# Tuning a minibinder against a protein repair enzyme

The target was protein-L-isoaspartate O-methyltransferase from Bacteroidota, an enzyme of a family that helps repair damaged aspartate residues in proteins.

Target sequence: MNDDIEQREARLKVIERIAKKNDFRADVMAAMEAVERHKFIAEHQQEKAYRDKPLPIDAGQTISQITTVAAQTNLLDLQKGQKVLEIGTGSGYQTAILLELGYEVYSMERIEKLHLLARENLNKTGYDKAVLVYGDGFEGLPQYAPYDGILITCAAPEIPEKLKEQLAIGGRMVVPVGVYLQKMTVVERISKDDYHTSFEGHYHFVPMLKGKISDI

The starting design was a 65-residue minibinder: MSGMTVSEFIKYLEDSDASKYEKAEEAVEYLEDTDLSPKDMYRLLLFLAENGIIGENFTEKQYLQ

Computed backbone of the complex, before any changes:
Amino acid sequence: MNDDIEQREARLKVIERIAKKNDFRADVMAAMEAVERHKFIAEHQQEKAYRDKPLPIDAGQTISQITTVAAQTNLLDLQKGQKVLEIGTGSGYQTAILLELGYEVYSMERIEKLHLLARENLNKTGYDKAVLVYGDGFEGLPQYAPYDGILITCAAPEIPEKLKEQLAIGGRMVVPVGVYLQKMTVVERISKDDYHTSFEGHYHFVPMLKGKISDI
Amino acid sequence: MSGMTVSEFIKYLEDSDASKYEKAEEAVEYLEDTDLSPKDMYRLLLFLAENGIIGENFTEKQYLQ
């Protein structure tokens, strides 16, 4: 599928603006330029695709603000070929960014309708190499653990302990933690039993919920 | 900050010389102490996002529908 010239120009312009305002890794910004965000957004919202804003998707969920996607991806601080678990597949946009960066991607979605939507979006855009799992994100995916990175794209009331245990030594988990406003929290696994936690600004995210939902 | 309306709190933040981080922490305290309608919650969140105090991953639909 060829990119629309107008859409491509809008994408490059917003990414350039974001890069000027932030100190994000060059490879992250290049991935943001390459992935066609508008193809992860409903047709009636196409004109808004490259406004730096979150947009609604099905089931009361959102596709994140472009800057937020870049920031979370930057905080993962992974190298090509490393293994990442994403919690909250959503539309598949963040998943595609991780794949464009050359990561080995596992992605979980608790809402069946979104799981199916993400699979469709990723297939039609050629980002079809992620392992997509319909499941409860609080459980993680221990059968494929450990992960060099874990990325959570929904608000967690506290740091998810089961996910921490699935980090490789030297790995990083990026999670928005808090009830009303979230602090973007980076948890680094220093050794088997030692973790370091740091905070990277405040956000408001949709909540991370337990279980699976099949009827939305 | 307890007892302020959302309009008064927004004005308070606008007039403050505090850092964005400090303003976000004050907003956490305000939200913990104040029962806001969904409309007023959205007003505050939108103000915080538009002024770069928080990152944005919410939409109007979550609060006003």

The site on the target included a strand and loop running from H202 to V206, the loop residues Y180 and L181, and nearby stretches at D52–P56 and G60–Q65. The binder faced it with helices 2 and 3 and the loop that follows them.

All structures here were generated by a model, and their effects on binding were computed rather than measured. Each candidate was made from, and compared with, the best design so far, called the parent. Mutations always refer to the binder.

## 1. L31→M and E56→Q

Together, L31→M and E56→Q were predicted to stabilize the complex. In helix 2, methionine lay against target Y180 and L181, as leucine had. In the loop, glutamine gave up the glutamate's salt bridge to target K53, stayed against P54, and added a backbone-to-backbone hydrogen bond with Q65. Binder N57 also gained a bond to the backbone of target V206.

The backbone bonding may have outweighed the lost charge pair, though neither mutation was tested alone. This candidate became the parent.

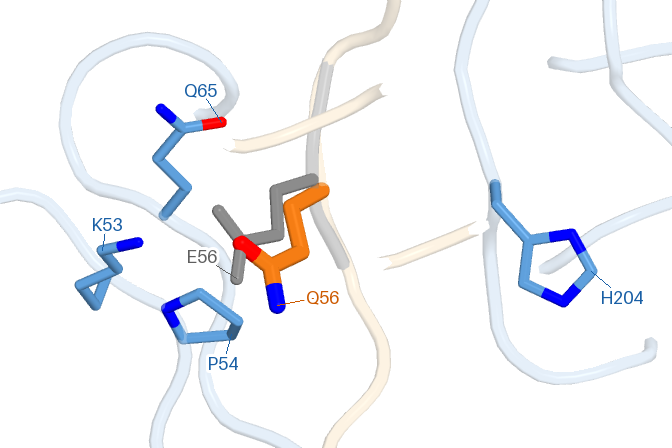
E56→Q near target K53, P54, Q65 and H204, with the old side chain in gray, the new one in orange and target residues in blue. Dashes in these pictures mark polar contacts in a single prediction; the text goes by what most predictions agree on, which may be fewer bonds.

## 2. L45→A

With L45→A, the design ranked far lower. The helix 3 leucine had rested on target H204, which alanine hardly reached, and binder Q56 lost its backbone-to-backbone bond with target Q65. A lone methyl group probably left too much empty space beside the histidine ring. The parent kept L45.

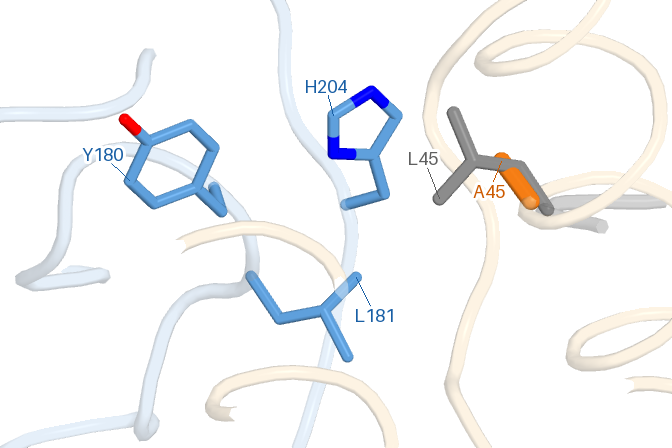
L45→A beside target Y180, L181 and H204.

## 3. F58→L and Y63→L

The loop mutations F58→L and Y63→L were predicted to diminish binding sharply. L58 still met target H204 and even reached F205 and V206. But L63 could not supply the tyrosine's hydrogen bond to H204, and binder L48 and I54 lost contact with target L181 and Y203, respectively.

Losing that hydrogen bond, the aromatic rings around the histidine, or both could explain the result. The pair was dropped.

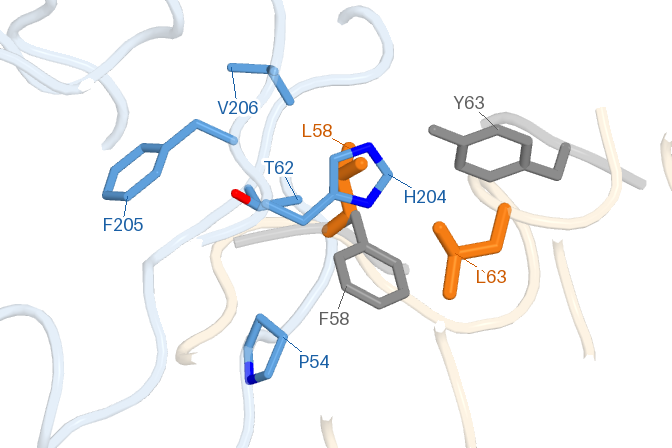
F58→L and Y63→L with target H204, F205 and V206.

## 4. N57→L

The predicted effect of N57→L was negative. This loop asparagine had hydrogen-bonded to target T62 and S64 and to the backbones of H204 and V206, while leaning on F205. Leucine merely lay against H204. Other contacts went too, including a salt bridge from binder E25 to target K183.

Leucine is close to asparagine in size, but its side chain cannot form hydrogen bonds, which likely made it a poor fit for this polar spot. N57 stayed.

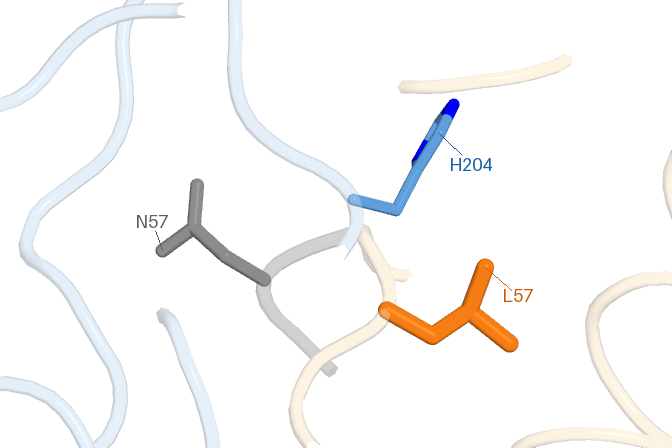
N57→L beside target H204, with the old binder superimposed on the new pose.

## 5. M31→F and E32→G

Combining M31→F with E32→G in helix 2 gave a candidate that ranked lower. Phenylalanine touched the same target residues as methionine, Y180 and L181, while glycine all but lost the glutamate's contact with Y180. Glycine also tends to weaken helices, and a rigid ring adapts less readily than methionine. Either change could have been responsible, and neither was kept.

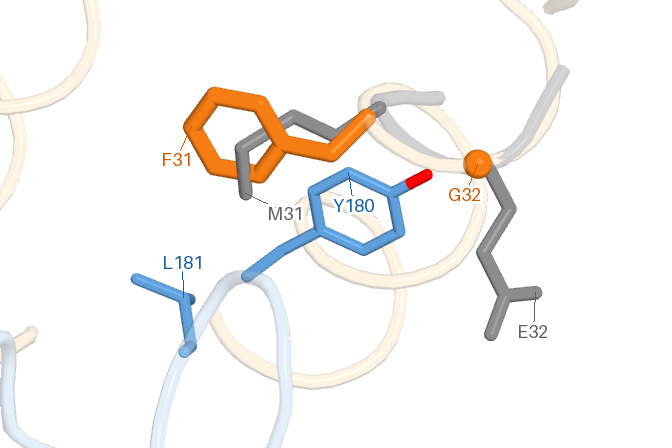
M31→F and E32→G facing target Y180 and L181.

## 6. I54→N

I54→N was predicted to destabilize the complex severely. In the parent, this loop isoleucine nestled among target L181, H202 and Y203. With asparagine, the model could not place the binder reliably, so there were no new contacts to interpret. A polar amide was presumably a poor substitute for a branched hydrocarbon in that niche. The parent was unchanged.

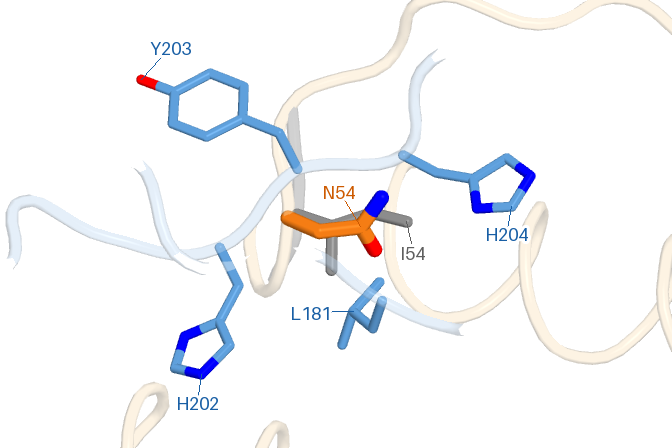
I54→N with target L181, H202, Y203 and H204.

## 7. L45→F and E50→K

Two helix 3 mutations, L45→F and E50→K, were predicted to diminish binding. Phenylalanine kept the contact with target H204 and extended to Y180 and L181. E50 had only grazed target K53, and lysine found no lasting partner.

The wider contacts did not explain the decline. The ring may have crowded the interface, or the new positive charge may have been unwelcome near target K53. Both were discarded.

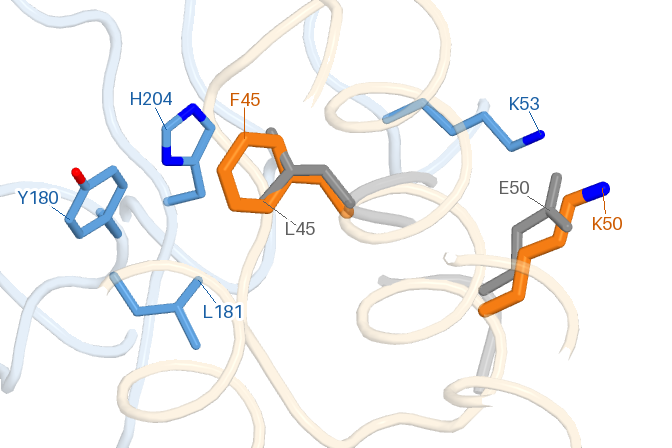
L45→F and E50→K with target K53, Y180, L181 and H204.

## 8. E32→Y and I54→Y

The candidate carrying E32→Y and I54→Y ranked far lower. Glutamate had rested on target Y180, and isoleucine on L181, H202 and Y203, but with the tyrosines no trustworthy binding pose emerged.

Alongside candidate 6, this suggested that position 54 needs a compact hydrophobic side chain, although E32→Y may have contributed here. Neither tyrosine was carried forward.

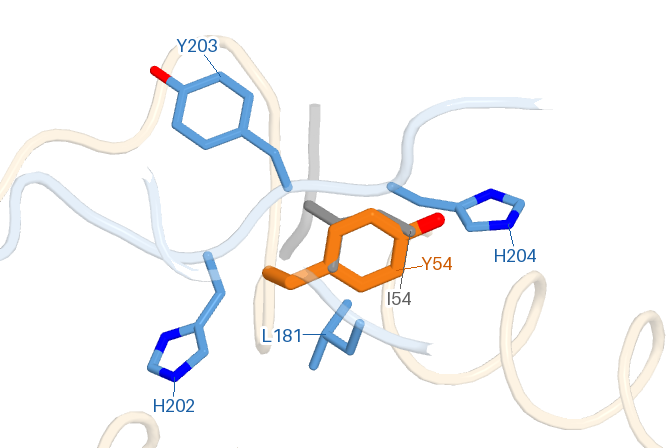
I54→Y with target L181, H202, Y203 and H204.

## 9. E25→L and M41→N

For E25→L with M41→N, the predicted effect was strongly negative. From helix 2, E25 had formed a salt bridge with target K183 and a hydrogen bond with H202. Leucine could make neither and only brushed those residues. In helix 3, asparagine lost the methionine's faint contact with target Y180.

The missing glutamate interactions were the more visible cost, but M41→N might also have disturbed the binder's own packing. The parent stood.

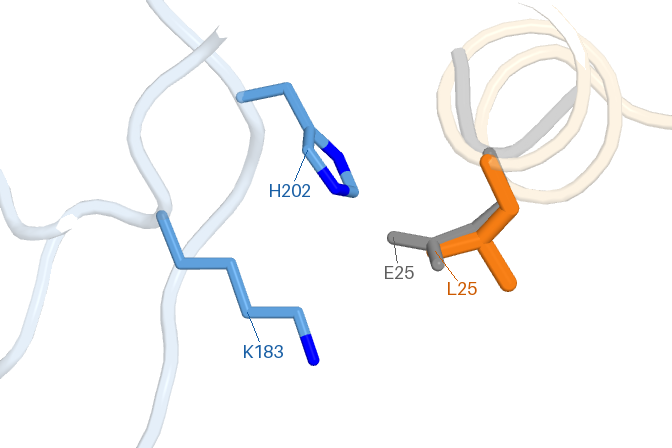
E25→L opposite target K183 and H202.

## 10. E32→D and N57→T

E32→D and N57→T were together predicted to destabilize the complex considerably. Aspartate stayed against target Y180 and added a hydrogen bond to it. Threonine kept its backbone bonds to target T62 and H204, found a further bond to the H204 backbone, and touched T68. However, it lost the asparagine's side-chain bonds to T62, S64 and the V206 backbone.

A short hydroxyl side chain probably could not stand in for the amide, though the aspartate's share was unknown. Both mutations were set aside.

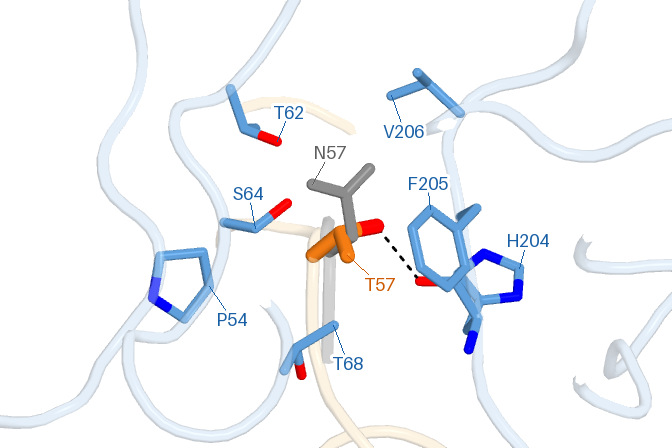
N57→T among target T62, S64, T68, H204, F205 and V206.

## 11. V28→N and K61→V

V28→N and K61→V were jointly predicted to boost binding. In helix 2, asparagine preserved the valine's contact with target L181 and added a hydrogen bond to that residue's backbone. In the loop, V61 sat on target P56, as lysine had. Binder M41 settled against target Y180 and the backbone of binder Q56 bonded to target T68, while the E25 salt bridge disappeared.

Satisfying an exposed backbone group may have helped, as might placing a hydrophobic valine against a proline. The pair went forward in the new parent.

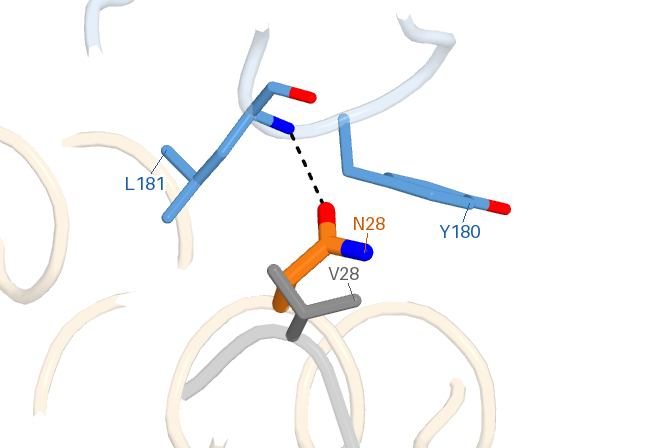
V28→N next to target Y180 and L181.

## 12. Y21→L and A24→Q

Introducing Y21→L and A24→Q into helix 2 left the design ranked far lower. Both original residues had lain against target H202. Glutamine kept its contact and added a hydrogen bond, but leucine scarcely touched the histidine, and binder E25 lost its hold on it. A new salt bridge from binder E50 to target K53 did not compensate.

H202 seemed to favor the original arrangement of a ring, a small residue and a glutamate, so the parent retained it.

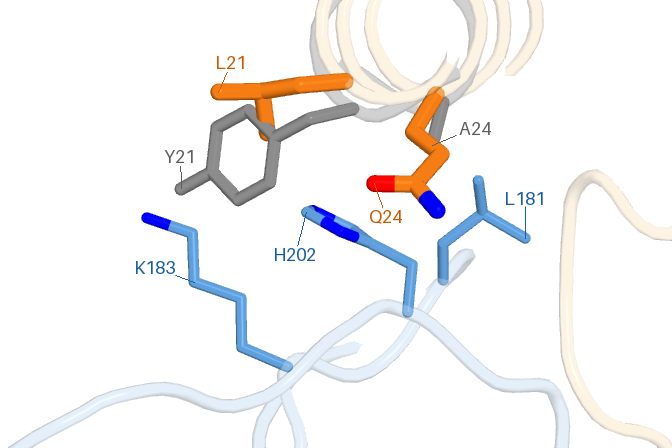
Y21→L and A24→Q with target L181, K183 and H202.

## 13. N28→L and Q62→Y

The predicted effect of N28→L plus Q62→Y was negative. Leucine spread across target Y180 and L181 but gave up the bond to the L181 backbone. In the loop, tyrosine covered target V206 and P207 but lost the glutamine's bond to the G60 backbone. Binder E25 regained its salt bridge.

Both mutations traded a hydrogen bond for more hydrophobic contact, apparently a poor exchange for at least one of them. Neither was adopted.

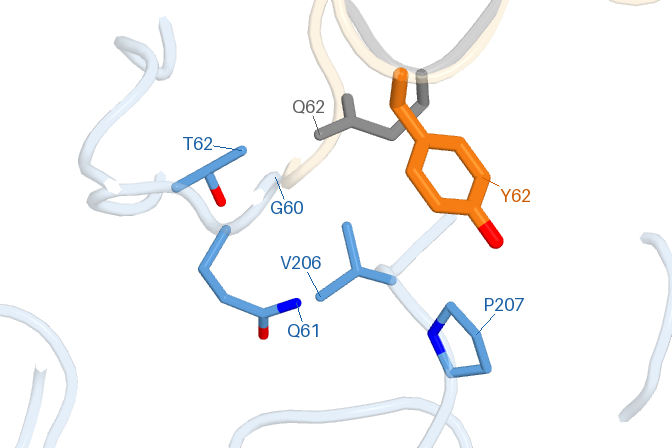
Q62→Y near target G60, V206 and P207.

## 14. Q56→Y

On its own, Q56→Y was predicted to stabilize the complex. Like glutamine, the loop tyrosine lay against target P54 and Q65 and used its backbone to bond with Q65 and T68. Elsewhere, binder E25 recovered its salt bridge to target K183, and binder N57 gained a bond to the backbone of target T153.

Since position 56 kept the same partners, its contacts alone did not explain the gain. A broad ring may simply have fitted the proline better and steadied the loop. This candidate became the parent.

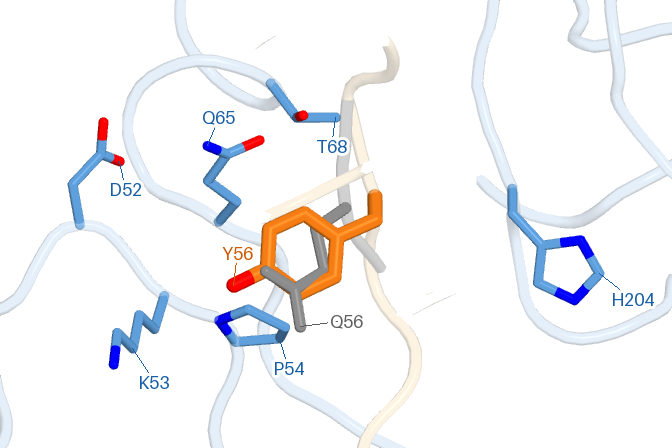
Q56→Y with target K53, P54, Q65 and T68.

## 15. N57→K and F58→L

Pairing N57→K with F58→L was predicted to diminish binding greatly. Lysine kept bonds to target T62, T153 and H204 but lost those to S64 and the V206 backbone. L58 touched target H204, as phenylalanine had. Binder Y56 lost its bond to target T68 and its backbone pairing with Q65, and the E25 salt bridge broke.

As with leucine and threonine, the replacement at position 57 did not reproduce the amide's network. F58→L, never tested alone, may have added to the cost. The pair was not kept.

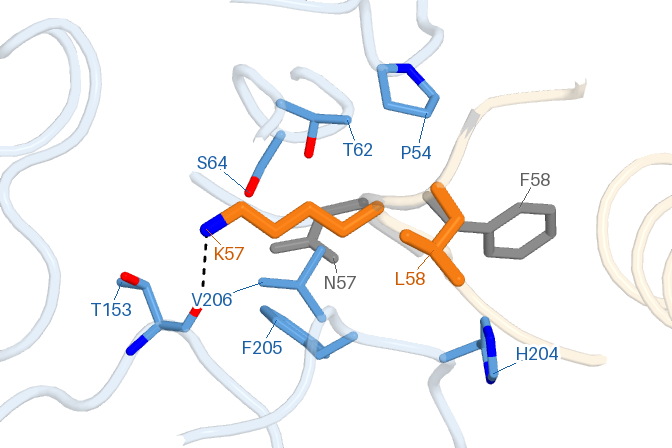
N57→K and F58→L among target T62, S64, T153, H204, F205 and V206.

## What this target wants from a binder

The best design was candidate 14, which carried V28→N, L31→M, E56→Y and K61→V. It ranked far higher than the start, and its interface was predicted with confidence.

Final sequence: MSGMTVSEFIKYLEDSDASKYEKAEEANEYMEDTDLSPKDMYRLLLFLAENGIIGYNFTEVQYLQ

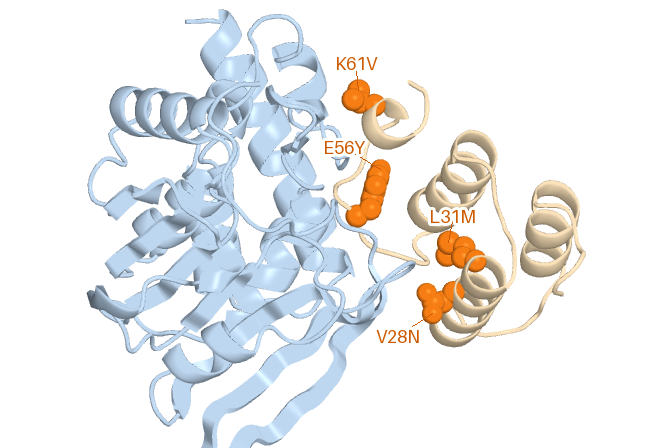
The final complex, with the target in pale blue, the binder in pale orange and side chains that differ from the start as orange spheres.

The predictions favored a binder loop that pairs with the target's backbone, through G55 and N57 along H202 and H204 and through position 56 at Q65. Within that loop, they favored a compact hydrophobic isoleucine at 54, a tyrosine at 56 against target P54, and an asparagine at 57 to bond with several polar groups at once.

Around the loop, the preferred designs enclosed both target histidines. H204 was met by a mid-sized leucine at 45, an aromatic F58 and the hydroxyl of Y63. H202 was met by an aromatic Y21, a small A24 and an acidic E25. Target Y180 and L181 were covered by nonpolar side chains such as M31, while the amides of binder N28 and Q62 bonded to exposed target backbone. Apart from positions 45, 54, 56 and 57, these preferences rested on paired mutations or on contacts alone, and were less certain.

The predictions argued against shrinking L45, making position 54 polar or bulky, replacing N57, and swapping hydrogen-bonding side chains for leucine. Touching more of the target was not enough, as several candidates reached new residues and still ranked lower.